Antibody Fv variants against a Deinococcus tetratricopeptide repeat protein

Target, a tetratricopeptide repeat protein from Deinococcus: MQSAPSKHAVGSLPTDIVALRISHCRAEHAEGGAQYHLAVRHYRDCLEAAERREDARATQFFALKLAACYDMMGFAEKADEFRALASTDLGDTPLLG

Starting Fv: VH: QVQLQESGPGLVKPSETLSLTCTVSGFSAALLHAHWVRQAPGKGLEWLGVIIADGNTKYNTPFTSRLTISVDTSKNQFSLKLSSVTAADTAVYYCARLRVMTLAHWGQGTLVTVSS VL: EIVLTQSPDFQSVTPKEKVTITCRASQSVVDDLHWYQQKPDQSPKLLIKHASHLESGIPSRFSGSGSGTDFTLTINSLEAEDAATYYCQQFQSRPWTFGQGTKLEIK

Folding the sequences together gives this model.
Amino acid sequence: MQSAPSKHAVGSLPTDIVALRISHCRAEHAEGGAQYHLAVRHYRDCLEAAERREDARATQFFALKLAACYDMMGFAEKADEFRALASTDLGDTPLLG
Amino acid sequence: QVQLQESGPGLVKPSETLSLTCTVSGFSAALLHAHWVRQAPGKGLEWLGVIIADGNTKYNTPFTSRLTISVDTSKNQFSLKLSSVTAADTAVYYCARLRVMTLAHWGQGTLVTVSS
Amino acid sequence: EIVLTQSPDFQSVTPKEKVTITCRASQSVVDDLHWYQQKPDQSPKLLIKHASHLESGIPSRFSGSGSGTDFTLTINSLEAEDAATYYCQQFQSRPWTFGQGTKLEIK
């Protein structure tokens, strides 16, 4: 019996969303356990996925989560770089000709 | 696709000011964090500074007295000025965009030679 | 500032061999170490980010490992187009610095 794939299984786009959700869950779990070095690794994956999807709100959200994690690790200068990223460059609207 | 292209004079005399532009296409320069990196012939890469989208700049310590990075939103360009140049400032100059924690987007580079 | 020291400075290699390049940081950069490839007359191209994550569009024969102060870039089964200079770079602390480079040539 051959079943049609679900909407989430069609093409490559659903796999990007699934990977993002998995990384996000892992990031929140690590953050909740104060494992900020692990949370940072997963939030970076989330940020990259949000960028590839051109999702400005998600990009801003994950940049701010990274800033919070770096603050908790004592890396204030690094956290400031991510706060700056979240407030300006993350409105990544291309100039279309 | 964001694209960056450097341009400049090619040759600058000692003690004068080196002036470069980085033309941005595919995105507004006013919304970018733009970095400048240089490479002396046969040598490695050296970070010079950054302008962030709010207009603030941060410069590598040796350049704080000589370097100015700016943005011209009407021309969609970043600019670099380096004053009081010497032969040690001869290099290929790159502009690059910070994106998601890395310098993933670079211009092609422009060679500037400081010589009499 | 954090000094990054690469080894070797130069290596002549045969195609299809495994190549290993190292980068040692003068103090911990945790995992904020990144690898770039630069071919003659070209701008640097990002290969590996955060020590071990392959940049999109980069062939899987490239890999990175390490954390703290000792990092490795590996090319499994070198191809002719991999002849280039390779740089490590850190984003842990300003000024952001690059290693001195490792030049790979095809024998």

The site is mostly helical and highly charged. One stretch of the target presents Arg41, Arg44, Glu48 and Glu51 around Leu47; another presents Glu77, Lys78 and Glu81 beside Phe82 and Ala84. In the starting Fv, CDR-H3 lies against Leu47 and its neighbours, while the light chain makes salt bridges to both stretches.

Antibody residues carry HC or LC for the heavy or light chain and are numbered sequentially along each; other residues are the target's. All structures and binding effects here are computed, not measured. Each round edits the parent sequence, meaning the best design so far.

1. With HC G26D and LC K49E, the Fv is expected to be a weaker binder, and both edits are dropped. Framework residue LC Lys49 pairs with target Glu48, so a glutamate there would turn attraction into repulsion. HC Gly26, in CDR-H1, only grazes target Leu95. The charge reversal is the likelier cause, but the edits are not separated and the variant cannot be placed reliably.

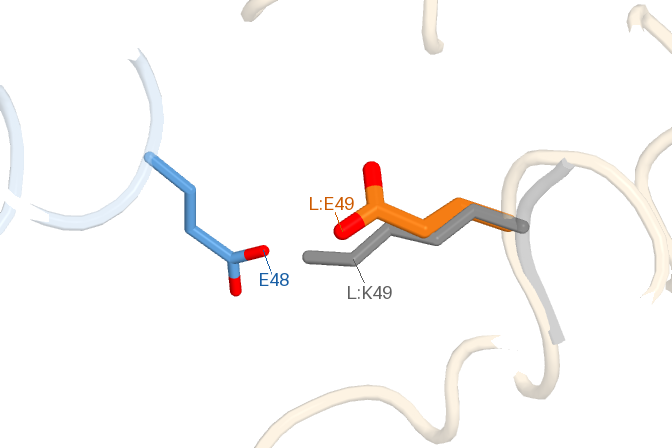
LC K49E beside target Glu48, with the variant laid onto the parent's pose, the old side chain gray, the new one orange and the target blue. These views use one predicted model apiece and draw its polar contacts as dashes; the text follows the consensus of the predictions, so the two can differ.

2. HC I52V with LC S56T leaves predicted binding about the same, so the parent sequence stays. In CDR-H2, HC Val52 rests on target Ala84, which the isoleucine only brushes, while LC position 56 makes no lasting contact either way. The pose shifts, adding contacts to target Glu77 and Glu81 but losing the bridge from LC Asp31 to target Arg41, changes that may offset each other.

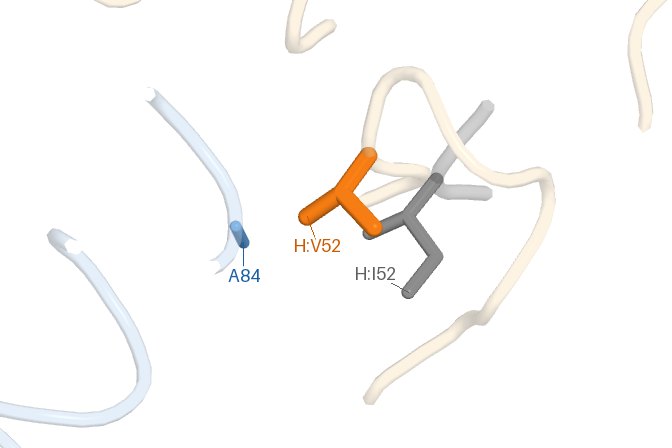
HC I52V beside target Ala84.

3. LC R94E makes the modelled interface deteriorate and is not kept. In CDR-L3, LC Arg94 bridges to target Glu77 and Glu81. The variant has no dependable pose, but the edit presumably costs both bridges and puts a negative charge next to two carboxylates.

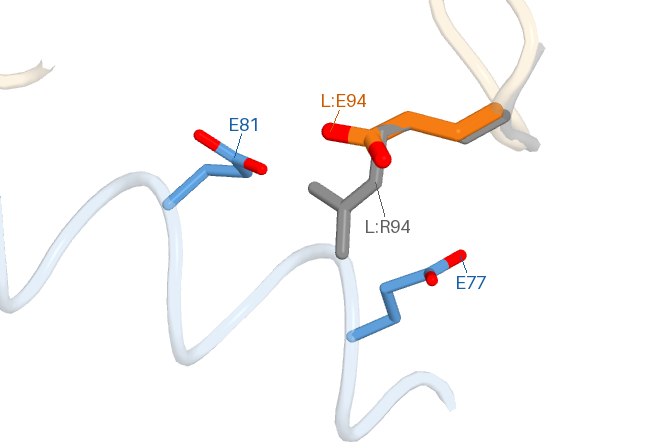
LC R94E laid onto the parent's pose, with target Glu77 and Glu81.

4. HC V100Y and LC K49Q are expected to give a weaker binder, and neither carries forward. HC Val100, in CDR-H3, sits against target Leu47 and Glu48, where a tyrosine ring may be too bulky. LC Gln49 lacks the charge for the salt bridge to Glu48. Either could be responsible, and the variant's binding geometry is uncertain.

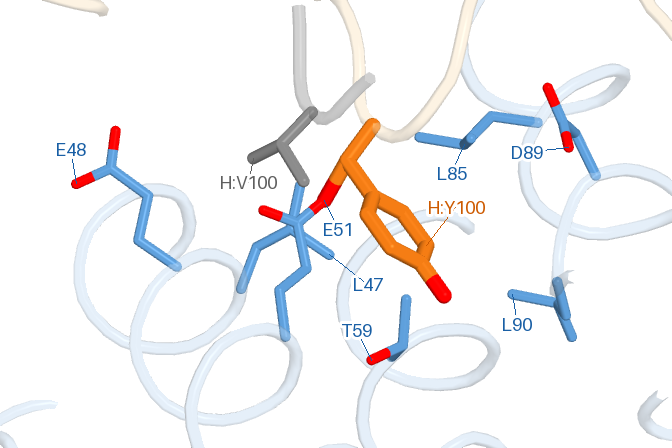
HC V100Y with target residues including Leu47, Glu48 and Glu51.

5. With HC M101S and LC F91T, the modelled interface improves greatly, and this becomes the parent sequence. HC Met101 lies against target Arg44, Leu47 and Phe82; the serine instead hydrogen-bonds to target Lys78. LC Thr91 keeps the backbone hydrogen bond that the phenylalanine makes to that same lysine. The pose shifts, and LC Trp96 leaves target Glu81. Two smaller, polar side chains may let the CDR3 loops settle around Lys78, though neither edit can be credited alone.

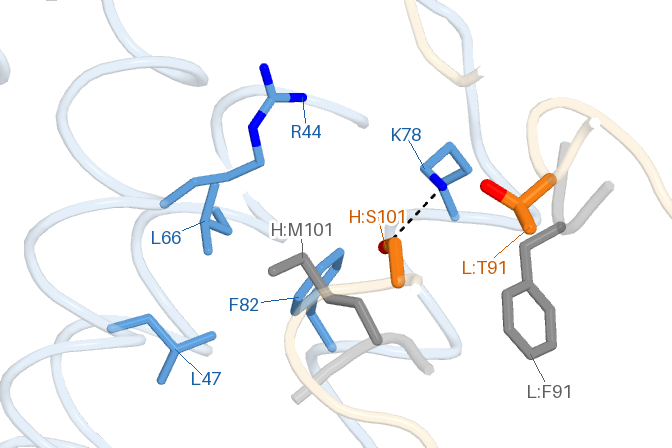
HC M101S and LC F91T with target Arg44, Leu47, Leu66, Lys78 and Phe82.

6. The variant carrying HC L31M/V100D and LC H50M is expected to be a much weaker binder and is set aside. In the parent sequence, HC Leu31 touches target Thr93, LC His50 leans on target Arg44, and HC Val100 fits against target Arg44, Leu47 and Glu48. No reliable pose emerges for the variant. I suspect the aspartate most, since it would bury a charge against a leucine and close to a glutamate.

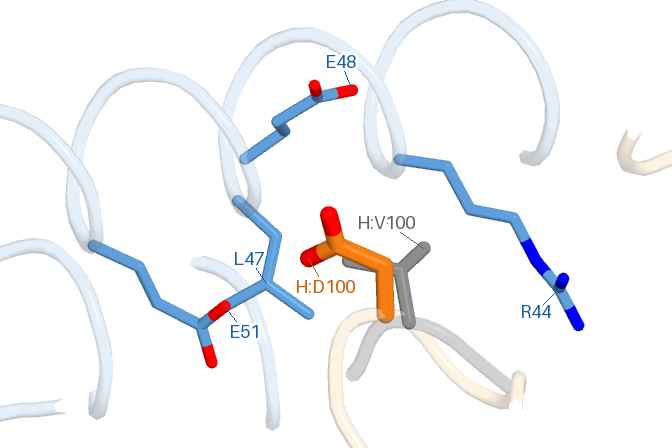
HC V100D with target Arg44, Leu47, Glu48 and Glu51.

7. HC R99I brings a large improvement in the modelled interface and joins the parent sequence. The arginine's salt bridge to target Glu51 goes, and HC Ile99 lies across target Glu48, Glu51 and Arg52. HC Arg97 gains a hydrogen bond to the backbone of Glu51, and HC Val100 a backbone hydrogen bond to the same residue, although LC Lys49 now sits near the like-charged Arg52. Charged side chains have nonpolar stems, and covering them while drawing CDR-H3 closer seems to be worth more here than the bridge.

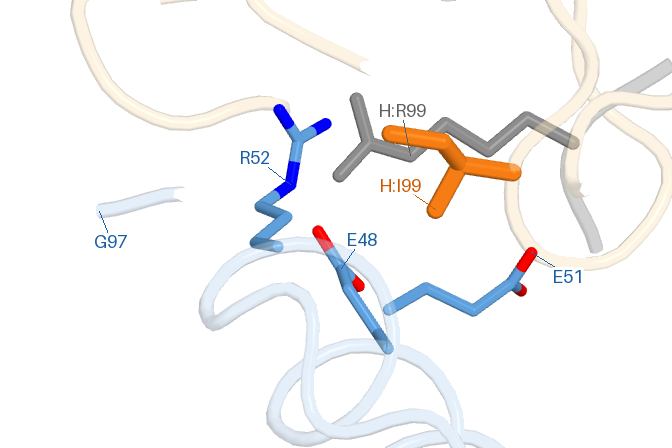
HC R99I with target Glu48, Glu51 and Arg52.

8. Under HC F27M and LC D31Y/R94P, the modelled interface deteriorates sharply, and the parent sequence stands. All three replaced residues touch the target: HC Phe27 rests on Glu54, LC Asp31 bridges to Arg44, and LC Arg94 meets Glu77 through packing and a backbone hydrogen bond. Tyrosine cannot supply the bridge, and proline has no backbone NH and may distort CDR-L3. The variant cannot be positioned with confidence, so the blame remains unassigned.

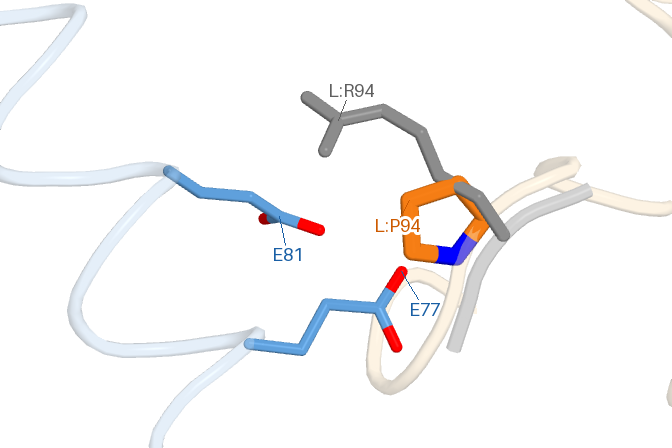
LC R94P beside target Glu77 and Glu81.

9. HC I52L/L98Q with LC R94F is expected to be a stronger binder, and all three edits are kept. HC Gln98 hydrogen-bonds to target Glu81, which the leucine hardly reaches. LC Phe94 lies against that glutamate too, giving up the arginine's contacts with target Glu77, while HC Leu52 stays on target Ala84. Elsewhere, HC Val2 meets target Glu54, HC Leu31 moves from target Thr93 to Thr88 and Leu90, and the light chain loses packing on Phe75 and another hydrogen bond to Glu77. Better engagement of Glu81 is a plausible reason for the gain, but no edit is isolated.

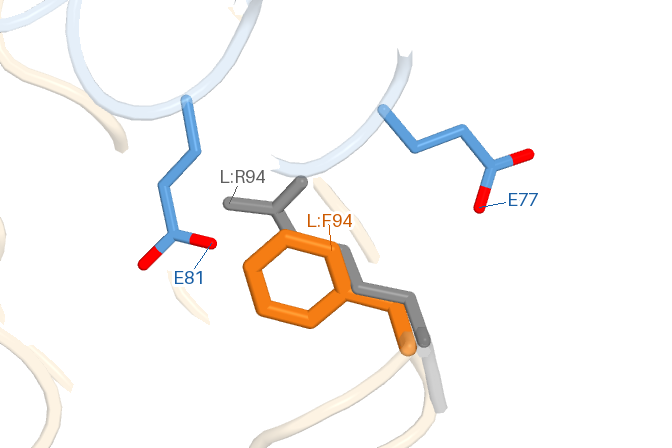
LC R94F beside target Glu77 and Glu81.

10. HC F27Y makes no clear difference to predicted binding and is not adopted. Either ring rests on target Glu54 and Ala56, so the added hydroxyl appears to contribute little in this part of CDR-H1.

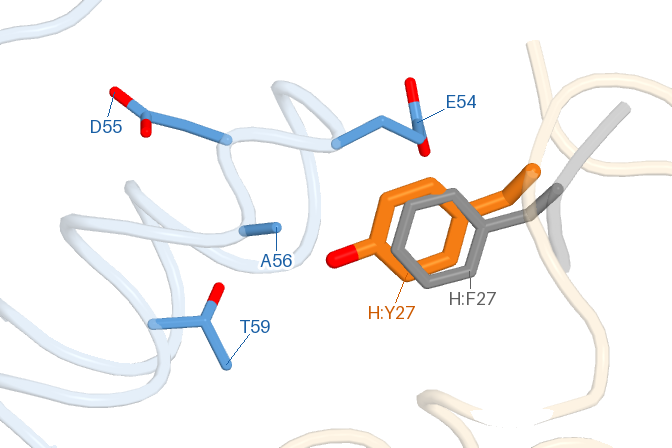
HC F27Y with target Glu54, Asp55, Ala56 and Thr59.

11. After HC R97K the modelled interface is about as good as before, and the parent sequence keeps its arginine. HC Arg97 bonds to the backbone of target Glu51 and bridges to Glu54, whereas the lysine bridges to Glu51. HC Val2 loses target Glu54, and HC Ala53 loses target Leu85. The new ion pair may compensate, suggesting that either cation suits this acidic patch.

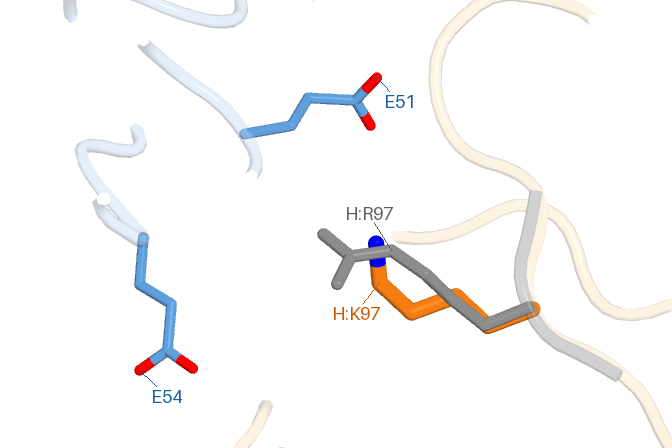
HC R97K with target Glu51 and Glu54.

12. HC L32A/D54N is expected to bind much like the parent sequence, which is retained. HC Leu32 has no persistent contact, and the alanine only skims target Leu85. HC Asn54 preserves the aspartate's packing on target Ala84 and backbone hydrogen bond to Ser87, so the charge seems dispensable. Some packing on target Glu54 and Arg52 is lost without evident cost.

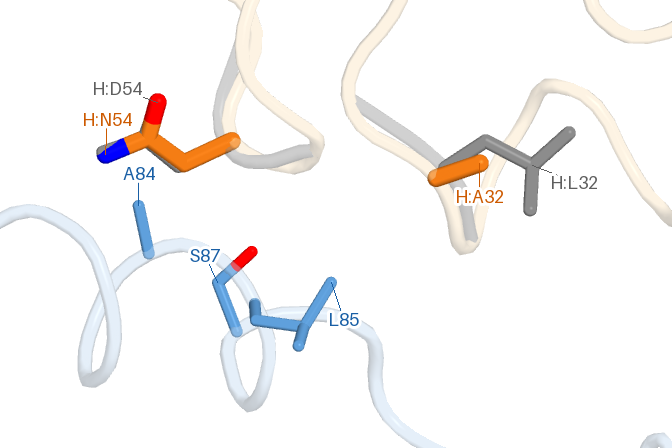
HC L32A/D54N with target Ala84, Leu85 and Ser87.

13. The modelled interface holds level with HC I99M/V100T, and the pair is not taken up. HC Met99 covers target Glu51 and Arg52 but not Glu48. HC Thr100 loses target Arg44 yet keeps Leu47, Glu48 and the backbone hydrogen bond to Glu51. Threonine is uncharged and shaped like valine, which probably explains why it is tolerated.

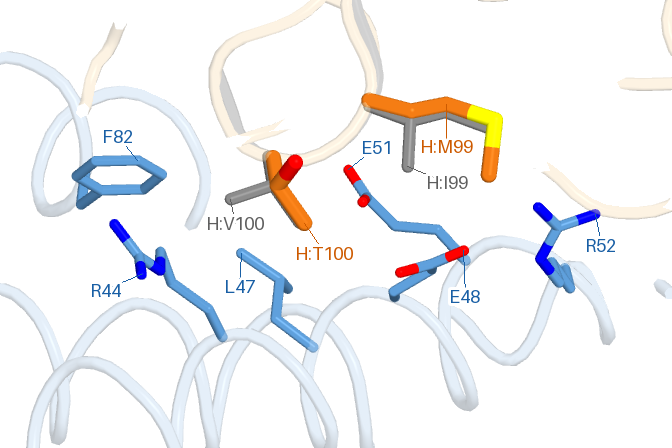
HC I99M/V100T with target Arg44, Leu47, Glu48, Glu51 and Arg52.

14. Combining HC I99V with LC V30W leaves expected binding essentially unchanged, and neither is kept. The shorter HC Val99 still touches target Glu48 and Glu51 but misses Arg52. In CDR-L1, LC Trp30 rests on target Phe75, which the valine scarcely reaches, and HC Arg97 gains a bridge to Glu51. These changes may cancel, or each may simply be small.

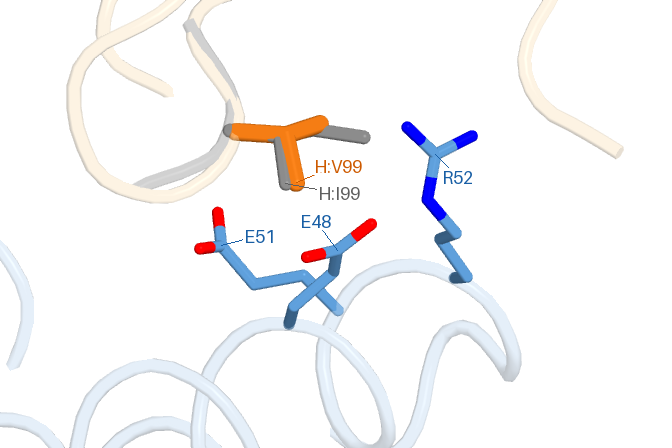
HC I99V with target Glu48, Glu51 and Arg52.

15. LC H50Q is predicted to be roughly neutral, so the histidine remains. Both side chains lie against target Arg44 from CDR-L2, suggesting that this contact does not need a ring.

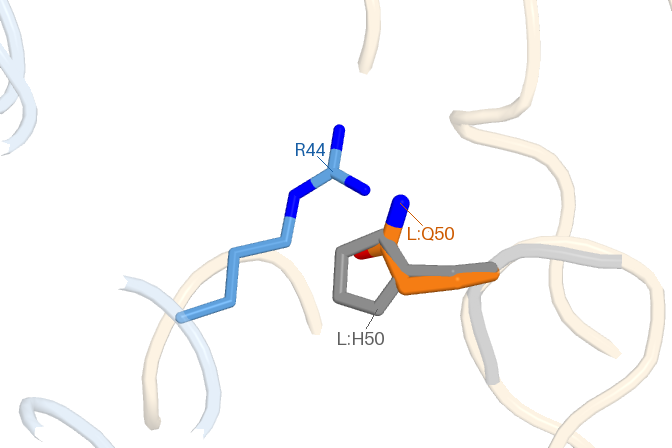
LC H50Q beside target Arg44.

The best design is the one from round 9, carrying HC I52L/L98Q/R99I/M101S and LC F91T/R94F. Its interface is modelled with confidence, and it is expected to be a much stronger binder than the starting Fv.

Final Fv: VH: QVQLQESGPGLVKPSETLSLTCTVSGFSAALLHAHWVRQAPGKGLEWLGVILADGNTKYNTPFTSRLTISVDTSKNQFSLKLSSVTAADTAVYYCARQIVSTLAHWGQGTLVTVSS VL: EIVLTQSPDFQSVTPKEKVTITCRASQSVVDDLHWYQQKPDQSPKLLIKHASHLESGIPSRFSGSGSGTDFTLTINSLEAEDAATYYCQQTQSFPWTFGQGTKLEIK

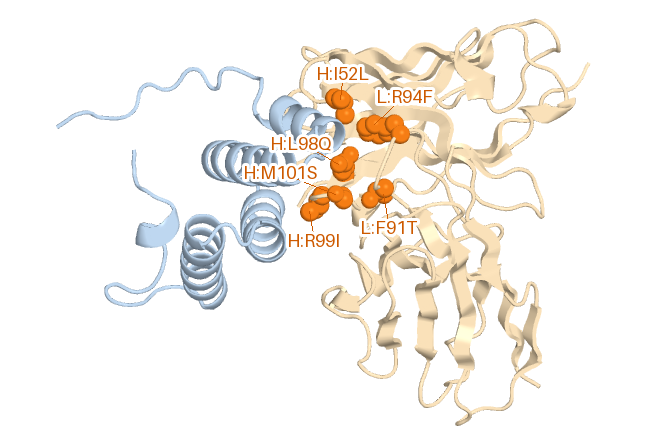
The whole final complex, with the target pale blue, the Fv pale orange and the side chains that differ from the start as orange spheres.

For all the target's charge, the predictions favor an uncharged centre in CDR-H3. HC 99 does best with a nonpolar side chain over target Glu51, and HC 100 with a compact one, valine or threonine, against Leu47. Serine at HC 101 and threonine at LC 91 are favored as a pair at Lys78. Glutamine at HC 98 and phenylalanine at LC 94, both on Glu81, are favored in combination with leucine at HC 52 on Ala84.

Around that centre, the favored models keep complementary charges: a cation at HC 97 near target Glu51 and Glu54, LC Asp31 and Asp32 facing Arg44 and Lys78, and LC Lys49 facing Glu48. Conservative edits at HC 27, HC 54 and LC 50 appear to matter little. The predictions argue against glutamate at LC 94. With less certainty, because these edits come in combinations, they also argue against bulk or negative charge at HC 100, proline at LC 94, and giving up the salt bridges at LC 31 and LC 49.